Target: DUF306 domain-containing protein from *Leptomonas*, sequence MSGGPVSLVGQYKLIRVNGKAPETPAPVVLRLEAAPDNANKLRLHVKVANSMNGVVSIEDGKLKGPLMSTRMMGTPAQMTVEHILGSDLMEGVAYTLEDKVLKMTGKTGSLEWAAE
Starting design: antibody Fv, heavy chain (H:) and light chain (L:), each numbered sequentially from its first residue, sequence VH: QVQLQQSDAELVKPGASVKISCKASGYIFTDYQIHWAKQKPEQGLEWIGYIDPDTGETKYNEKFKGKATLTADKSSSTAYMQLNSLTSEDSAVYFCKREPEPHWGQGTTLTVSS VL: DIQMTQSPASLSVSVGETVTITCRASENIKNDLAWYQQKQGKSPQLLVYAAKFLKDGVPSRFSGSGSGTQYSLKINSLQSEDFGSYYCQHLYKPPYTFGGGTRLEIK

Computed backbone of the complex, before any changes:
């Protein structure tokens, strides 16, 4: 069951990358906040190696939108997460929110987040 | 609304030091890097460096190592740039800006005059 | 260091004209390029990020393009509020250098 923008608002800790435990050197936390004046949009913030921010839309069960990012080189594990967030999300990632787990499935990989 | 409020213009003598502040509001300060740039009259922009307020990590343009020191105070959501051993070549407008999704401060004019 | 060569340095044009400003990087910057507008006495403002994406609220008469080492900002059908200075900046690797700027003046 997909949720609307308000149901996705919250803070999320990364718990899986491509079905496996994250190998990032530090915990990764994603925040979704309501966007002013638009019920179908969310402000997204996440810091992996880089700070990544933007506005994403909910369209047909997908989260979609380009993010702006800083440009530091991270570990391969961090770059994998950033590729999904920076590239797959731009084209749209399918999502579900079930049992406080937000799952994002993009073209090149998947991320799962525990709601806090 | 996002705002970066910089400290007032400075008139200082050669050899002095100055500390320019950049107070952030309207967003979570530790979510963004703060970058600094220099603009002299009739010249373009020069990138000085950045600080990540979350980690304290800095990067400097080699041209400004020893000249500029970048710091940040999480509790006041304020970034600082200290410029040392000032000469007339340091006279410029200095900007802070956040990254990513840049907003720029209004600029701080530094005049170094004997 | 990556050098950014911006041209032209200045340009005198009339309202309604179309303008192209270019930036050449000394090495591949993989589309990590921003364009800024700076009106006299003001701070710069972001127009384009990642070479081709318009910041929200920027009029569609602005567009960015390019790849590799060659990048352009195009302004279609200039308006009176478009006069000022324009800068590119690469954000590929430190130092994040700016182009030399283009002053766009009314003819």
């Amino acid at each position: 069951m997909s949720g609307g923008p308000v149901s996705l608002v919250g803070q999320y800790k990364l718990i899986r990358v491509n079905g496996k435990a994250p190998e990032t050197p530090a915990p990764v936390v994603l925040r979704l906040e309501a966007a002013p004046d638009n019920a179908n949009k969310l402000r997204l913030h996440v810091k992996v190696a880089n700070s990544m921010n933007g506005v994403v839309s909910i369209e047909d069960g997908k989260l979609k939108g380009p993010l702006m990012s800083t440009r530091m080189m991270g570990t391969p594990a961090q770059m994998t997460v950033e590729h999904i967030l920076g590239s797959d999300l731009m084209e749209g990632v399918a999502y579900t929110l079930e049992d406080k787990v937000l799952k994002m499935t993009g073209k090149t990989g998947s991320l799962e987040w525990a709601a806090e | 609304q996002v705002q970066l409020q910089q400290s007032d213009a400075e008139l200082v003598k050669p050899g002095a030091s100055v500390k320019i502040s950049c107070k952030a509001s309207g967003y979570i300060f530790t979510d963004y890097q703060i970058h600094w740039a220099k603009q002299k009259p009739e010249q373009g922009l020069e990138w000085i460096g950045y600080i990540d307020p979350d980690t304290g990590e800095t990067k400097y343009n080699e041209k400004f190592k020893g000249k500029a020191t970048l710091t940040a105070d999480k509790s006041s959501s304020t970034a600082y740039m200290q410029l040392n051993s000032l000469t007339s070549e340091d006279s410029a407008v200095y900007f802070c800006k956040r990254e990513p999704e840049p907003h720029w401060g209004q600029g701080t004019t530094l005049t170094v005059s004997s | 260091d990556i050098q950014m060569t911006q041209s032209p340095a200045s340009l005198s044009v009339s309202v309604g004209e179309t303008v192209t400003i270019t930036c050449r990087a000394s090495e591949n910057i993989k589309n990590d390029l921003a364009w800024y507008q700076q009106k006299q006495g003001k701070s710069p403002q972001l127009l384009v990020y990642a070479a081709k994406f318009l910041k929200d609220g920027v009029p569609s008469r602005f567009s960015g393009s390019g790849s590799g080492t060659q990048y352009s900002l195009k302004i279609n059908s200039l308006q009176s509020e478009d006069f000022g200075s324009y800068y590119c900046q690469h954000l590929y690797k430190p130092p994040y250098t700016f182009g030399g700027g283009t002053r766009l003046e009314i003819k």

The structures described here were computed, and each change in binding was likewise a prediction, not a measurement.

### H: E101V

In terms of binding the target, H: E101V presumably made the binder far inferior to the starting design, which remained the running best. H: Glu101, in CDR-H3, had formed a salt bridge with target Arg43 and packed against target Met68. With valine, the complex was not placed reliably enough for its contacts to be read. The likely reason is the loss of the negative charge, since valine cannot pair with an arginine.

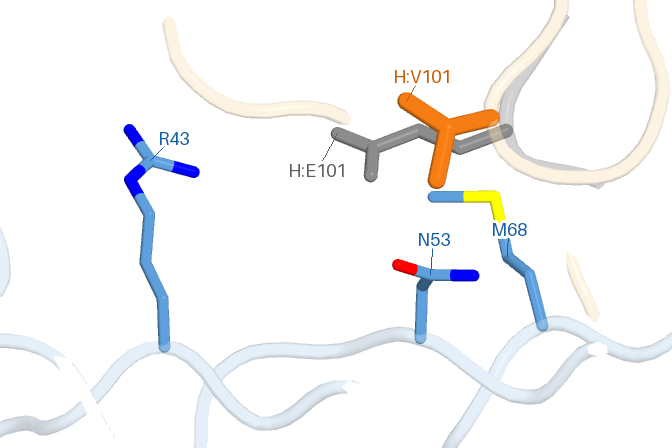
H: E101V beside target Arg43, Asn53 and Met68, with the old side chain in gray, the new one in orange and the target's residues in blue. Here and below, any dashes link polar atoms that lie close in one sampled model; the text counts only contacts that most of the models share.

### L: Y92W

It seems that L: Y92W, when placed in the running best, was inconsequential for predicted binding, and the substitution was not carried forward. L: Tyr92, in CDR-L3, had made only marginal contact with target Arg71. The larger tryptophan packed against that arginine more fully. Why this extra contact brought no predicted gain is not clear from the structure.

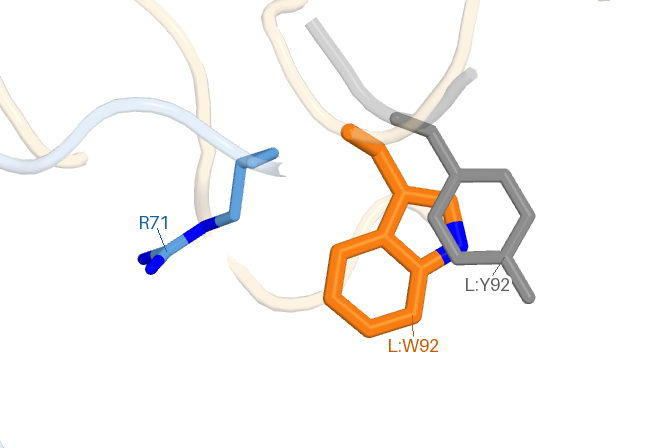
L: Y92W beside target Arg71.

### H: E101D + L: K55L

With H: E101D + L: K55L together, the binder was predicted to bind the target more strongly, and this variant became the running best. H: Glu101 had paired with target Arg43 and packed on target Met68. H: Asp101 gave up the salt bridge, hydrogen-bonded to target Asn53 instead, and still packed on Met68. L: Lys55, in CDR-L2, had no steady target contact, and L: Leu55 only grazed Met68. The shorter acid may suit the polar asparagine, but the substitutions were tried as a pair and their shares cannot be separated.

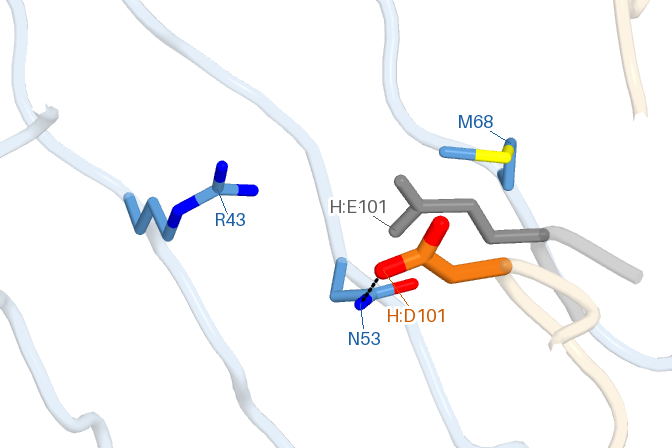
H: E101D beside target Arg43, Asn53 and Met68.

### L: F53Y

Predicted binding strength for the L: F53Y variant seemed level with that of the running best, which was kept. L: Phe53, in CDR-L2, packed on target Pro66, and L: Tyr53 did the same. The two side chains differ by a single hydroxyl, which found no new partner on the target. The shared aromatic ring probably accounts for the unchanged result.

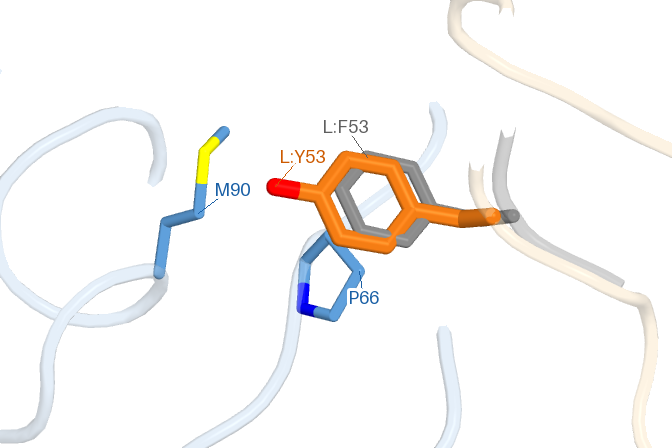
L: F53Y beside target Pro66 and Met90.

### L: Y49P

For the L: Y49P variant, the interface with the target was predicted to bind worse, so the running best stood. L: Tyr49, a framework residue next to CDR-L2, had packed on target Pro66 and Met68. L: Pro49 kept the contact with Met68 but lost the one with Pro66. On the heavy chain, H: Tyr32 now packed on target Asn53, while the backbone of H: Thr30 lost its hydrogen bond to target Lys47. Proline's smaller, non-aromatic side chain probably covered too little of this surface.

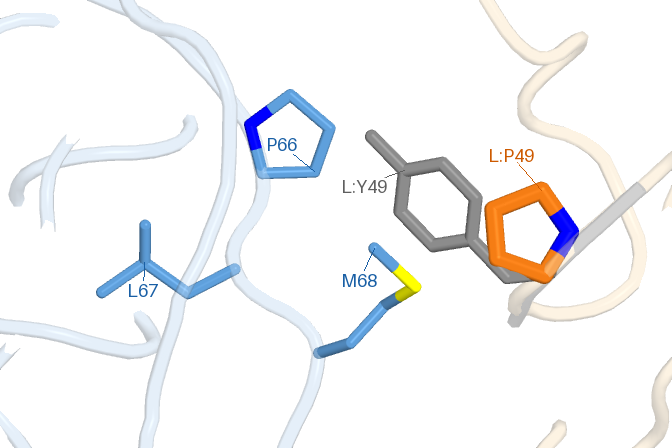
L: Y49P beside target Pro66, Leu67 and Met68.

### H: D52W

In terms of binding the target, H: D52W presumably made the binder superior to the running best, and it was carried forward. H: Asp52, in CDR-H2, had formed a salt bridge with target Lys47. H: Trp52 packed across Lys47, Thr70 and Met72 instead. H: Tyr32 and H: Asp31 both gained hydrogen bonds to target His45. There were costs: H: Asp54 lost its salt bridge with Lys47, the backbone of H: Thr30 lost its hydrogen bond to the same lysine, and L: Asp32 no longer packed on target Arg71. The broad aromatic surface of tryptophan probably more than repaid the lost charge pairs.

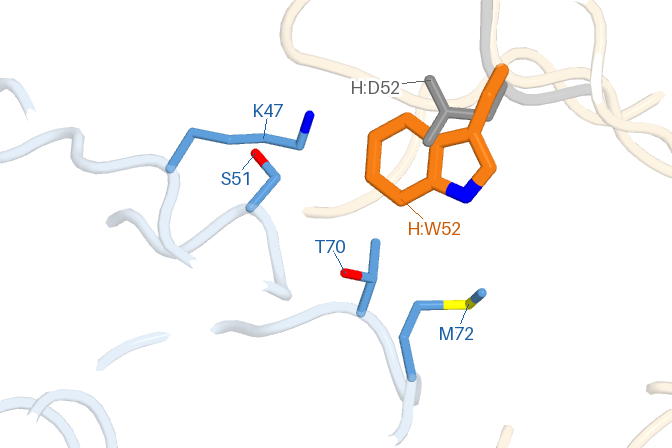
H: D52W beside target Lys47, Ser51, Thr70 and Met72.

### L: Y49K

It seems that L: Y49K, when placed in the running best, was highly unfavorable to predicted binding, and it was dropped. L: Tyr49 had been packing on target Met68. With lysine there, the complex could not be placed with confidence, so no new contacts can be described. A charged, flexible side chain is probably a poor replacement for an aromatic ring against methionine.

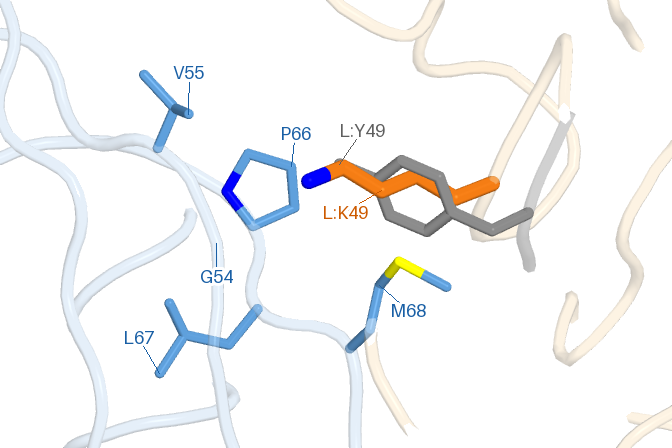
L: Y49K beside target Gly54, Val55, Pro66, Leu67 and Met68.

### H: Y32N

Edited by H: Y32N, the binder was predicted to bind the target much less strongly, and the running best was retained. H: Tyr32, in CDR-H1, had packed on target His45 and Asn53 and hydrogen-bonded to both. H: Asn32 made only slight contact with His45, Ser51 and Asn53. H: Asp101 also lost its hydrogen bond to Asn53. Several contacts appeared elsewhere: H: Asp54 with Lys47, H: Pro100 with Asn53 and L: Phe53 with Met90. These evidently did not compensate. Asparagine is polar but small and has no ring, which probably left the site underfilled.

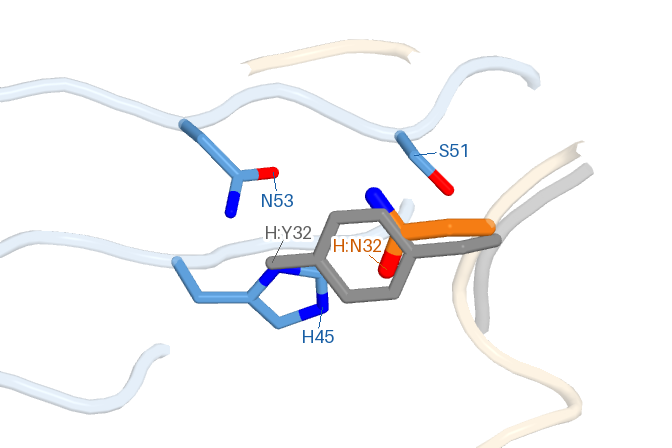
H: Y32N beside target His45, Ser51 and Asn53.

### H: D31G

Predicted binding strength for the H: D31G variant seemed lower than for the running best, which was left unchanged. The side chain of H: Asp31, in CDR-H1, had hydrogen-bonded to target His45 and packed on target Lys47, while its backbone hydrogen-bonded to target Ser51. H: Gly31 kept the backbone bond to Ser51 and added one to His45. The H: Tyr32 hydrogen bond to His45 was lost, although H: Asp54 regained its salt bridge with Lys47. Glycine has no side chain to replace the acid, which is the probable reason for the decline.

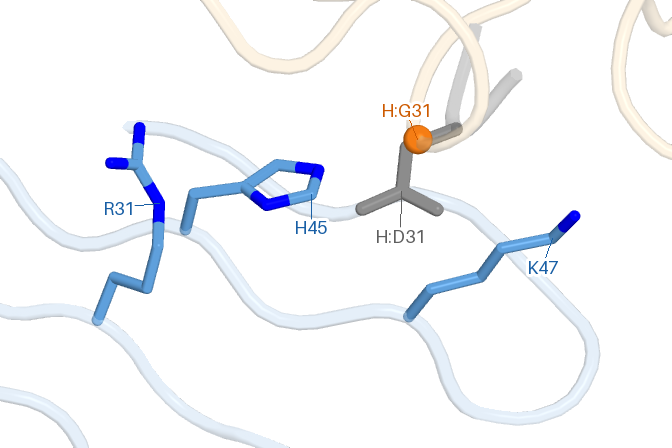
H: D31G beside target Arg31, His45 and Lys47.

### H: D101Y

For the H: D101Y variant, the interface with the target was predicted to bind worse, and the substitution was not kept. H: Asp101 had hydrogen-bonded to target Asn53 and packed on Asn53 and Met68. H: Tyr101 packed more widely, on Asn53, Gly54, Val55 and Met68, and L: Leu46 came to pack on Met68 as well. The hydrogen bond to Asn53, however, was gone. Its loss, together with that of the acidic group, probably outweighed the added packing.

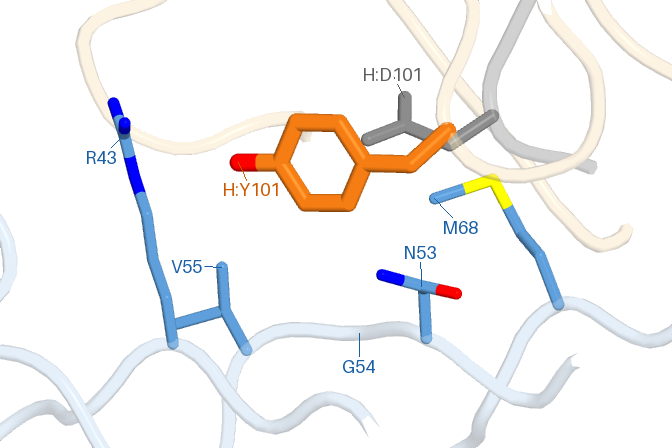
H: D101Y beside target Arg43, Asn53, Gly54, Val55 and Met68.

### H: P53A

In terms of binding the target, H: P53A presumably made the binder superior to the running best, and it was carried forward. Neither H: Pro53, in CDR-H2, nor the alanine that replaced it had a steady contact with the target. The one recorded change was nearby, where H: Asp54 again formed a salt bridge with target Lys47. That may have contributed, but the contacts do not fully explain the gain.

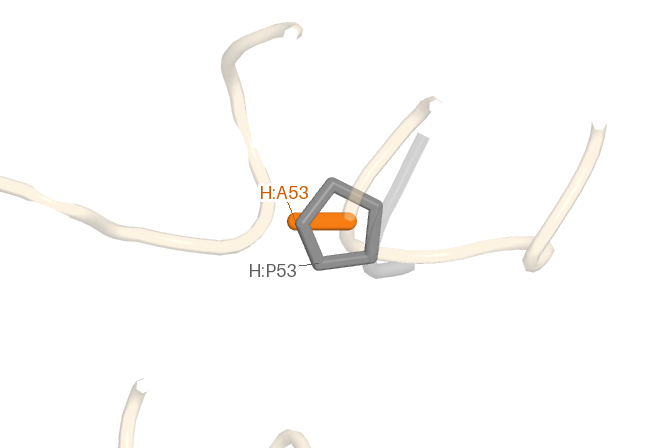
H: P53A, with no target residue close enough to be drawn.

### H: I28V + L: L91S

It seems that H: I28V + L: L91S, when placed in the running best, was unfavorable to predicted binding, and neither substitution was retained. H: Ile28, in CDR-H1, had packed on target Arg31, and the smaller H: Val28 scarcely reached it. L: Leu91, in CDR-L3, had made only marginal contact with target Arg71, as did L: Ser91. H: Asp31 and H: Tyr32 both lost their hydrogen bonds to target His45. The decline may reflect those losses, but it cannot be assigned to either substitution alone.

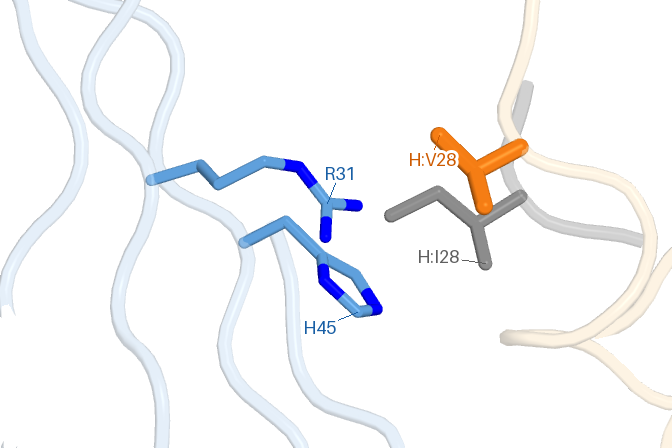
H: I28V beside target Arg31 and His45.

### H: P100L

Edited by H: P100L, the binder was predicted to bind the target much less strongly, and the running best remained in place. H: Pro100, in CDR-H3, had packed on target Ser51, Met68, Ser69 and Thr70. H: Leu100 packed on Met68 alone, and the whole binder settled differently on the target. H: Asp31 lost its side-chain bond to His45 and its backbone bond to Ser51, and H: Tyr32 lost its bond to Asn53. New hydrogen bonds from H: Glu99 to Ser51 and from the L: Tyr49 side chain to the backbone of Val55 did not make up for this, nor did packing of L: Tyr49 on Gly54. Leucine is also nonpolar, so size and shape probably mattered more here than polarity.

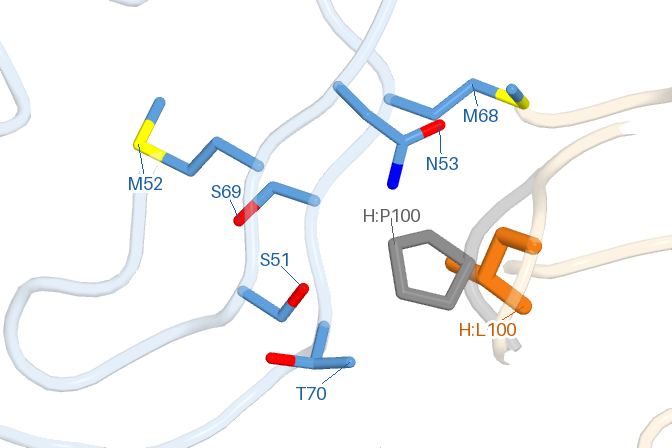
H: P100L beside target Ser51, Met52, Asn53, Met68, Ser69 and Thr70.

### H: Y32M

Predicted binding strength for the H: Y32M variant seemed far lower than for the running best, so H: Tyr32 was kept. The tyrosine had packed on target His45 and Asn53 and hydrogen-bonded to both. H: Met32 still packed on Asn53 but lost the contact with His45 and both hydrogen bonds. H: Ile28 also ceased to pack on Arg31. Methionine offers bulk without a hydroxyl or a ring, which suggests that bulk alone is not enough here.

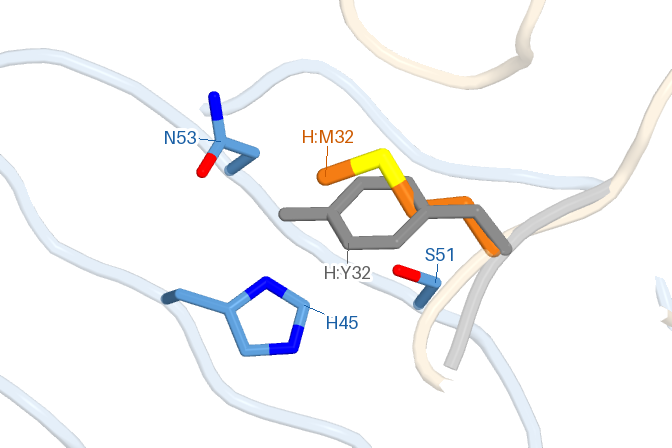
H: Y32M beside target His45, Ser51 and Asn53.

### L: F53W

For the L: F53W variant, the interface with the target was predicted to bind no differently, and the substitution was not adopted. L: Phe53 had packed on target Pro66 and Met90, and L: Trp53 packed on the same two residues. The larger ring system reached no additional target residue, which probably explains the level result.

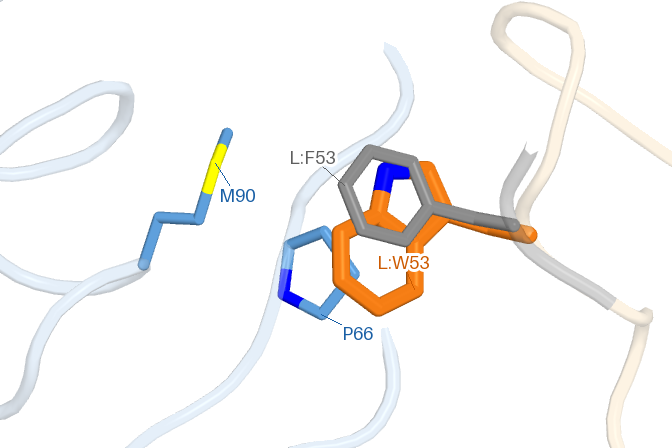
L: F53W beside target Pro66 and Met90.

### The overall best

The best design overall was the H: P53A variant, which also carried H: E101D, L: K55L and H: D52W. Its predicted binding was far better than that of the starting design, and its modelled interface was confident.

Final design: antibody Fv, sequence VH: QVQLQQSDAELVKPGASVKISCKASGYIFTDYQIHWAKQKPEQGLEWIGYIWADTGETKYNEKFKGKATLTADKSSSTAYMQLNSLTSEDSAVYFCKREPDPHWGQGTTLTVSS VL: DIQMTQSPASLSVSVGETVTITCRASENIKNDLAWYQQKQGKSPQLLVYAAKFLLDGVPSRFSGSGSGTQYSLKINSLQSEDFGSYYCQHLYKPPYTFGGGTRLEIK

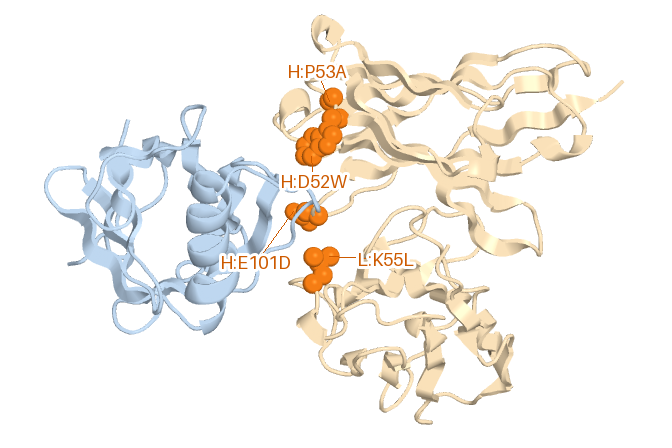
The whole final complex, with the target in pale blue, the binder in pale orange and the side chains that differ from the start as orange spheres.

### What this target wants from a binder

The predictions favor a heavy chain that combines polar and aromatic contacts. At H: 32, they favor tyrosine, which both packs on and hydrogen-bonds to target His45 and Asn53; neither a small polar residue nor a flexible nonpolar one sufficed. At H: 31, an acid that reaches His45 is preferred to glycine. At H: 52, a broad aromatic residue over Lys47, Thr70 and Met72 was favored over aspartate, with H: Asp54 left to pair with Lys47.

In CDR-H3, H: 100 favors the compact proline against Ser51, Met68, Ser69 and Thr70, and leucine is best avoided. H: 101 favors an acid, since valine and tyrosine both fell short. Aspartate looks preferable to glutamate, though it was tested only alongside L: K55L. Alanine is favored at H: 53, for reasons that remain partly open.

On the light chain, L: 49 favors tyrosine against Pro66 and Met68, and proline and especially lysine should be avoided. L: 53 needs an aromatic residue at most: phenylalanine, tyrosine and tryptophan were predicted to be equivalent, and nothing else was tried. L: 92 tolerates tyrosine or tryptophan. H: Ile28 and L: Leu91 are best left together as they are, because their joint replacement was unfavorable and the cause was not isolated.